Design review of a minibinder against a conserved phage protein

Conserved phage protein, the target (possibly one domain of it): MKMIYLRRFVKDKEHAKKLGSSSTQKILWVCPNCKTQLVKSPGEIKRRGFKCKVCADNRSYSERLMEQLLKDNNIFYISQMRFDNCVYKDVLPFDFYLPKENICIEMHGEQHYDVRKNSKWYNDRMLFSDKIKEEYCLKNEMDYVAINCSKSDMDYILKEIKNSKLSDILNVYDKNSLKNAVMTRILNVDVKYLIDQHKKGISFLEISRETGLYRKKIVSILKKLGEYNPRGGAKNNTRKVVRLNDNKIFGSIKEAIDEVDLKQENNIVMVCRGKRKYAGRNPNTGEKYRWAYYSDYIEKS

Starting binder: QDRKFPVEELETEFKKFVKKFAKDNPDMTPAQESQLEELASPVVKVQVKQNGKLTKKKFRKLIREVIQQYYQWYLQQ

Nothing was tested at the bench, and all structures and effects on binding are a model's predictions.

Mutant 1 was W73Y+Q76N, in the binder's third helix. W73 had lain against target N74, I75, F76 and Y77 and hydrogen-bonded to the I75 backbone, while Q76 had touched target C34, K35 and K71, bonding to K71 and the C34 backbone. The mutant ranked far worse. It could not be placed reliably on the target, and the pair alone did not reveal which substitution was responsible.

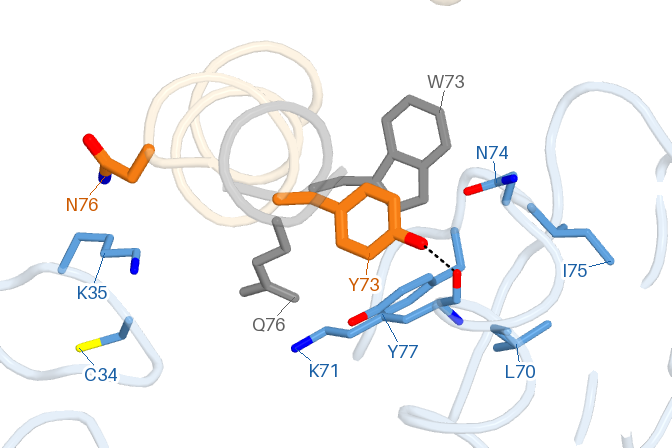
W73Y+Q76N near target C34, K35, K71, N74, I75 and Y77, with old side chains gray, new ones orange and target residues blue. Only one of the repeated predictions is pictured each time, with dashes for its possible hydrogen bonds; the discussion ignores those that don't recur across predictions.

Mutant 2 made only W73Y in the starting binder, replacing the indole that had covered target N74 through Y77. Predicted binding was greatly reduced, again without a dependable pose. This substitution was thus enough to do the damage. Tyrosine is aromatic too, but probably could not reproduce the broad face of tryptophan or the position of its hydrogen-bonding NH.

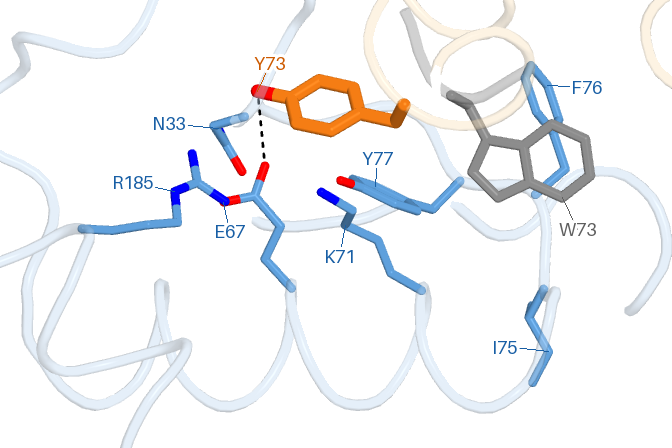
W73Y beside target K71, I75, F76 and Y77.

Mutant 3, P42L, changed a proline in the binder's second helix that had rested on target P99. It was predicted to bind far more tightly and became the working design. Leucine reached both P99 and K100 of the target. Binder Q47, Q50 and N51 gained contact with target M81, M142 and D84, respectively, while binder V43 lost target M81 and Y97. Leucine likely offered more nonpolar surface to this loop, and removing proline may also have regularized the helix.

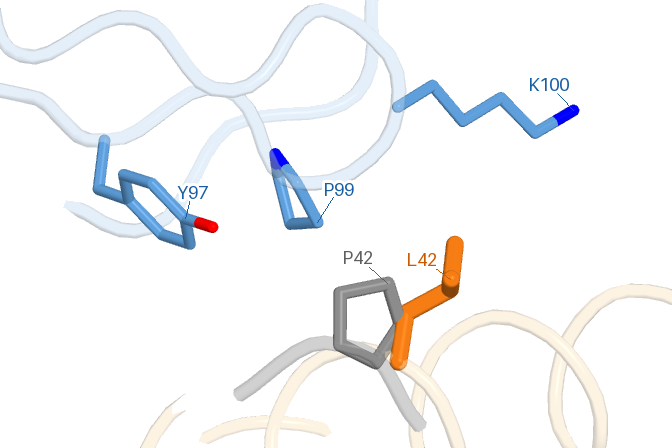
P42L with target Y97, P99 and K100.

Mutant 4 introduced V46T one helical turn along, where valine had packed against target F83 and Y97. Predicted binding was essentially unchanged, and valine stayed. Threonine only grazed the two rings, which suggested that valine's snugger contact contributed little.

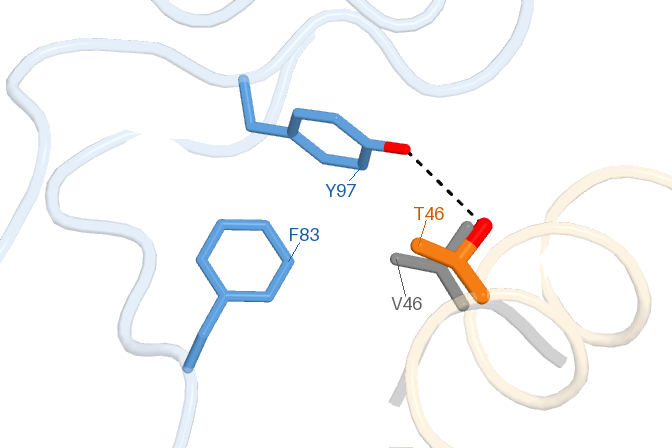
V46T next to target F83 and Y97.

Mutant 5, V43A, shortened a second-helix side chain that had sat against target I78 and P99. It ranked far worse. Alanine hardly reached I78 and no longer met P99, and packing was also lost between binder N51 and target N85 and between binder Q69 and target F76. Valine's branched side chain probably filled a hydrophobic space that helped seat the binder.

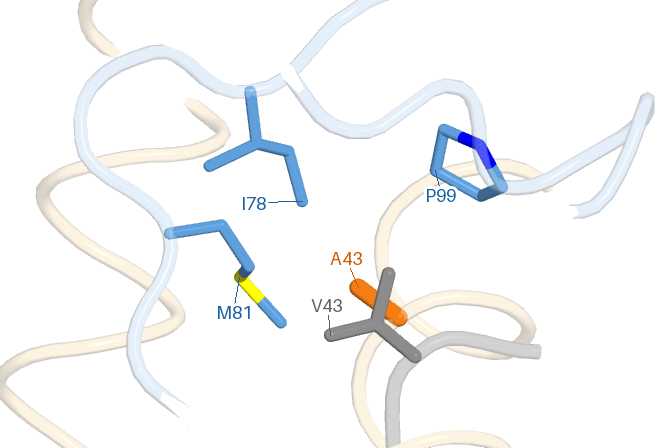
V43A among target I78, M81 and P99.

Mutant 6 combined N51S+Q69H. At the end of the second helix, N51 had touched target D84 and N85 and hydrogen-bonded to the latter. In the third, Q69 had lain along target F76, Y77 and I78 and bonded to S79. The pair ranked about level with the working design and was not kept. Serine made no lasting contact, whereas histidine preserved glutamine's contacts and added a bond to the target's S79 backbone. Either both effects were small or they offset each other.

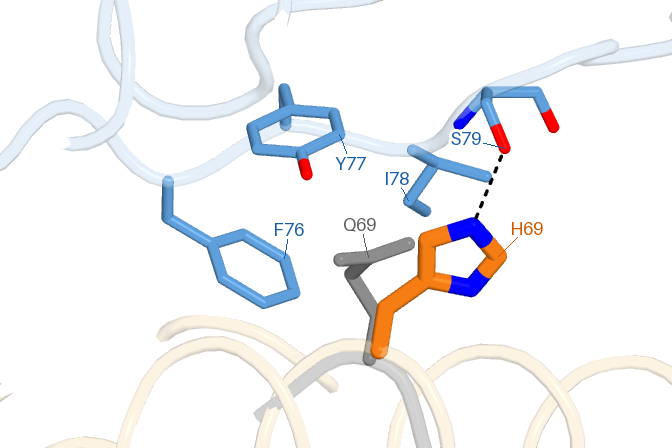
Q69H alongside target F76, Y77, I78 and S79.

Mutant 7 was L62K+Q76T, both in the third helix. L62 had just brushed target M81, and Q76, in the working design, had touched target C34 and bonded to the N33 backbone. This mutant was predicted to bind more weakly. Lysine bonded to the target's R82 backbone and threonine shifted to target K71, while binder Q47 and Q69 lost their packing on target M81 and F76. A charge near the nonpolar M81, or a β-branched residue in the helix, could have been costly, but neither was tested alone.

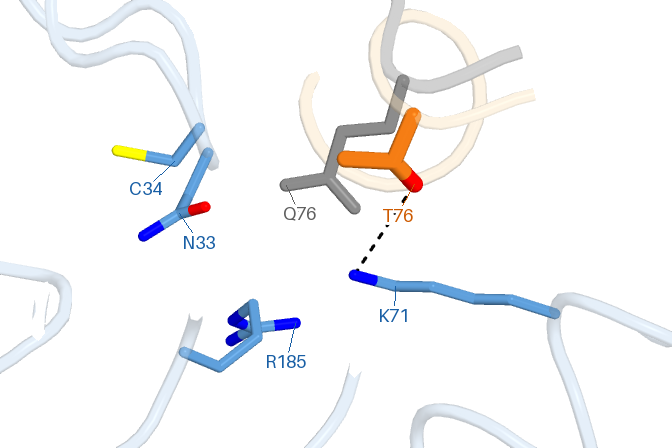
Q76T near target N33, C34 and K71.

Mutant 8 paired V46W+Q77E. V46 had packed on target F83 and Y97, and the binder's terminal Q77 had only skimmed target N74. Predicted binding was sharply reduced, and no trustworthy pose emerged. Tryptophan may have been too bulky for the space beside those rings, although a contribution from the new negative charge could not be excluded.

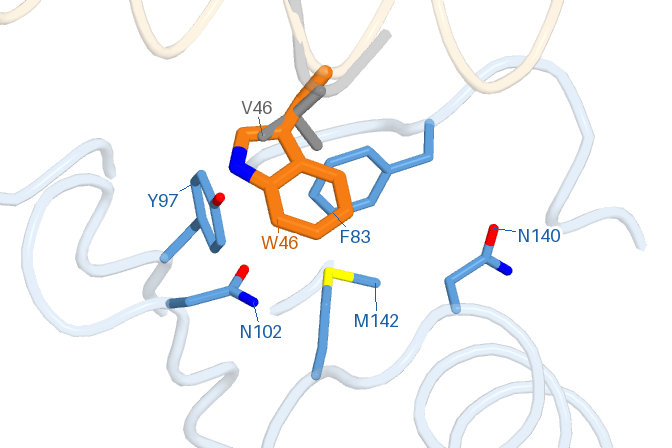
V46W with target F83, Y97, N102, N140 and M142.

Mutant 9, N51T, replaced the asparagine that had touched target D84 and bonded to both the side chain and backbone of N85. It ranked about the same and was set aside. Threonine kept only a faint contact with N85, and binder Q50 lost target M142. The asparagine's hydrogen bonds apparently added little, perhaps because water could satisfy the same groups.

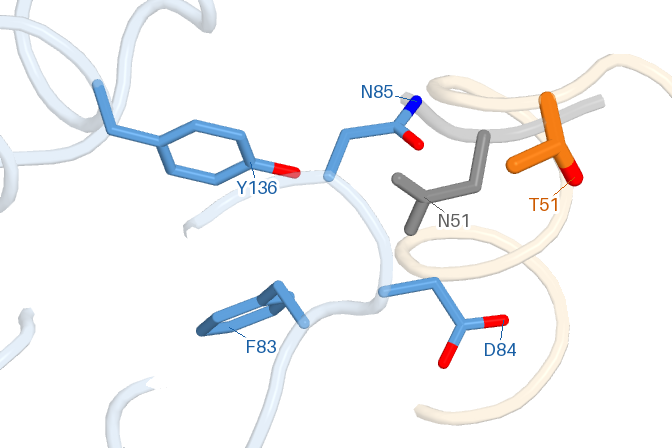
N51T near target F83, D84, N85 and Y136.

Mutant 10 brought together V46Q+Q69H. V46 had rested on target F83 and Y97, and Q69 had run along target F76 to I78 with a bond to S79. Predicted binding was improved, and both substitutions joined L42 in the working design. Glutamine packed on target F83 and M142 and bonded to the N140 backbone. Histidine packed on target F76 and I78 and bonded to both the side chain and backbone of S79.

Elsewhere, binder Q47 and K49 gained bonds to the backbones of target D84 and N140, respectively, and binder E65 met target I78. Binder Q47 lost target M81, and binder Q50 lost target F83 and its bond to N85. A slender, polar-tipped side chain at position 46 plausibly reached a partner that valine and threonine could not, without tryptophan's bulk. Q69H had brought no net gain in mutant 6, which hinted at V46Q, but neither substitution was isolated.

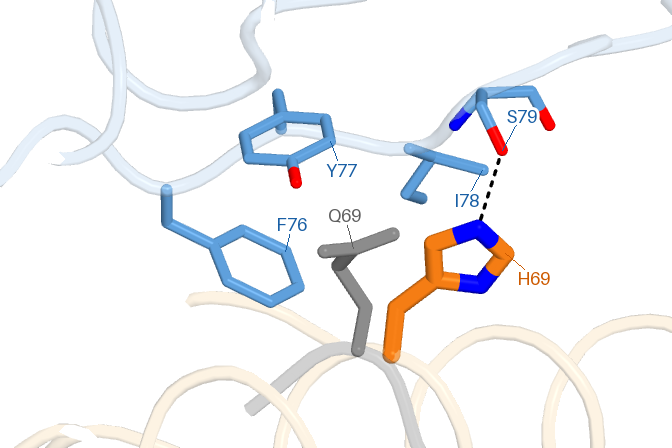
Q69H against target F76, Y77, I78 and S79.

Mutant 11, E65T, altered the third-helix glutamate that now leaned on target I78. Predicted binding was about the same, so glutamate remained. The shorter threonine scarcely met I78, suggesting that neither this contact nor the charge mattered much.

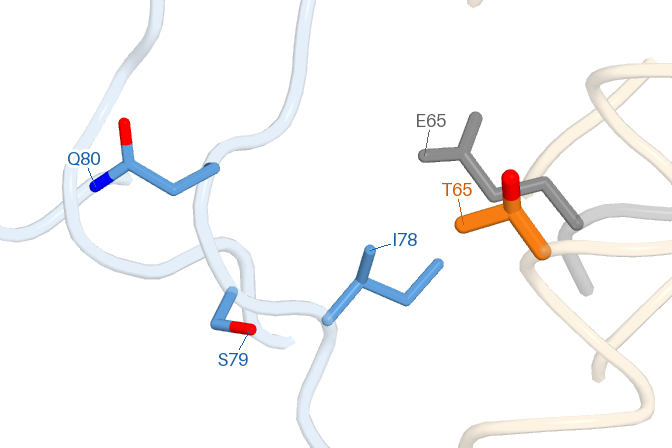
E65T beside target I78, S79 and Q80.

Mutant 12, Y70F, removed the hydroxyl from a third-helix ring that had packed on target F76. It ranked alongside the working design and was not adopted. Phenylalanine made the same contact, so the hydroxyl appeared dispensable.

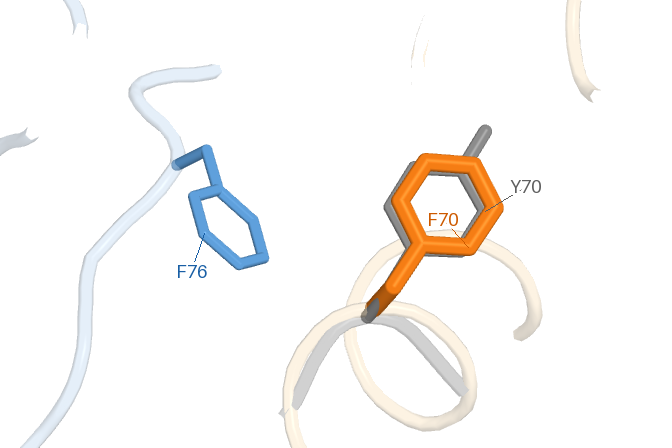
Y70F with target F76.

Mutant 13 tried N51S alone, at a stage when N51 only grazed target N85. There was no appreciable change in predicted binding, and asparagine stayed. Serine had no persistent partner. Binder K49 traded its bond to target N140 for contact with E141, and binder E65 left target I78. As with threonine, position 51 seemed to bear little load.

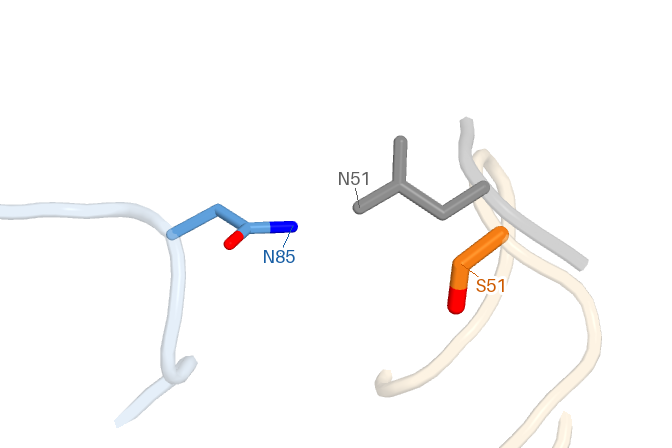
N51S next to target N85.

Mutant 14 was Q72D+W73Y. In the third helix, Q72 had lightly touched target C34 and T36, and W73 had covered target N74, I75 and F76. The mutant was predicted to bind far worse. Aspartate found no stable contact, and tyrosine lay on target K71 instead. Binder Y74 moved onto target F76, while binder E65, L75 and Q76 lost their packing. The helix had apparently shifted, and mutant 2 made the loss of tryptophan the likelier cause, though Q72D may have contributed.

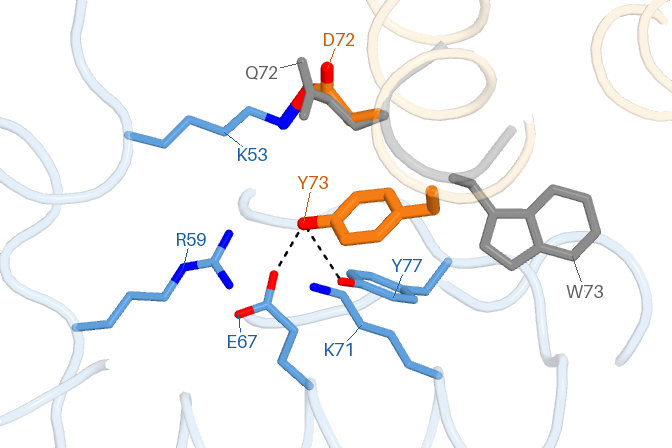
Q72D+W73Y, with the old binder overlaid on the new pose, near target K53, R59, E67, K71 and Y77.

Mutant 15, K19A, changed a lysine in the binder's first helix that had no steady contact with the target. Predicted binding was effectively unchanged, and lysine was retained. Alanine made no contact either, as expected away from the interface.

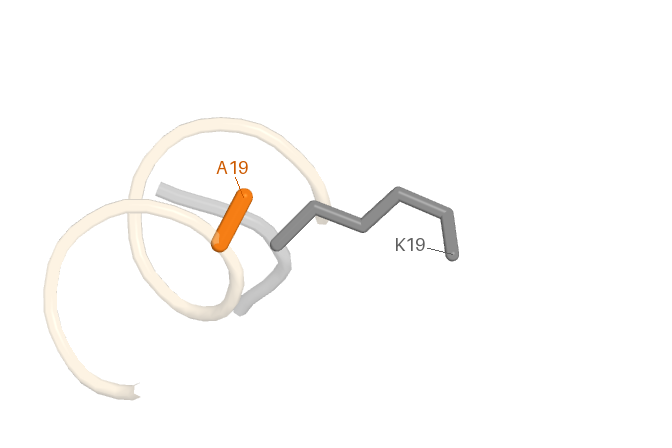
K19A, with no target residue close enough to be drawn.

Mutant 16 combined R60A+Q76N in the third helix. R60 had no regular partner on the target, and Q76 had packed on target K71. The pair ranked much like the working design and was not carried forward. Alanine stayed clear of the target, and asparagine brushed target N33, C34, K35 and K71. Tolerance of Q76N here fitted the view that W73Y had driven the loss in mutant 1.

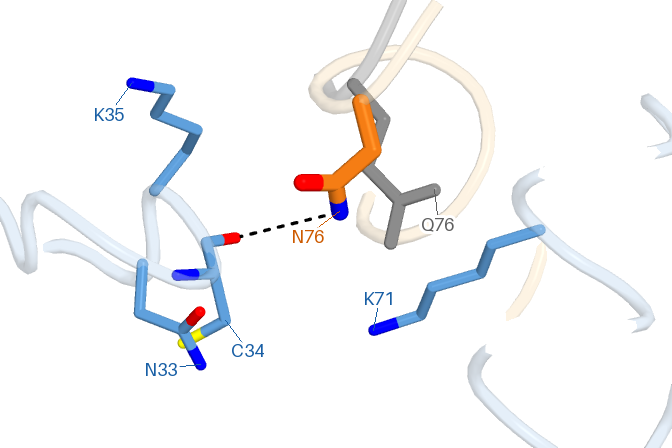
Q76N among target N33, C34, K35 and K71.

The best design overall was mutant 10, carrying P42L+V46Q+Q69H. It ranked far better than the starting binder, and its interface was predicted with confidence.

Final binder: QDRKFPVEELETEFKKFVKKFAKDNPDMTPAQESQLEELASLVVKQQVKQNGKLTKKKFRKLIREVIQHYYQWYLQQ

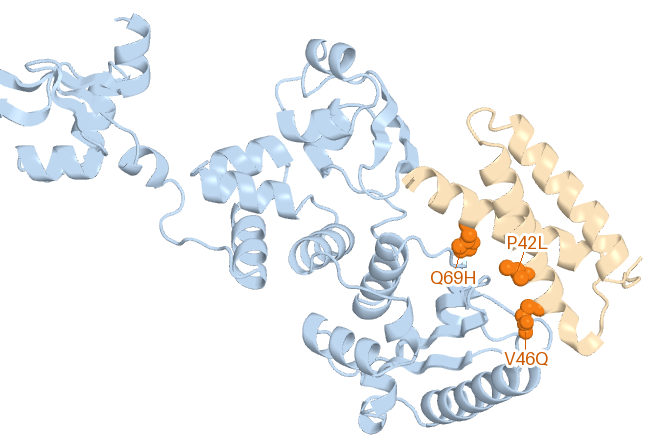
The whole final complex, with the target pale blue, the binder pale orange and side chains that differ from the start shown as orange spheres.

The predictions favored a binder whose second and third helices covered the target's nonpolar surface around F76, I78 and P99. The clearest preferences in the binder were leucine over proline at 42, against target P99 and K100; valine over alanine at 43, against target I78 and P99; and tryptophan over tyrosine at 73, across target N74 to F76. Either tyrosine or phenylalanine served at binder position 70.

Around that core, the predictions favored polar side chains able to reach the target's backbone, with Q46 bonding to target N140 and H69 to target S79, though these were supported only as a pair. Binder L39 on target F76 and K100, Q47 on the R82 and D84 backbones, and the salt bridges from binder K49 and K58 to target E141 and D84 were modelled but never probed by substitution.

Binder positions 19, 51 and 65 tolerated the substitutions tried, as did the pair R60A+Q76N. The predictions argued most firmly against shrinking V43 or W73. They also disfavored V46W+Q77E and L62K+Q76T, making bulk at 46, charge at 62 and β-branching at 76 reasons for caution, although none was isolated.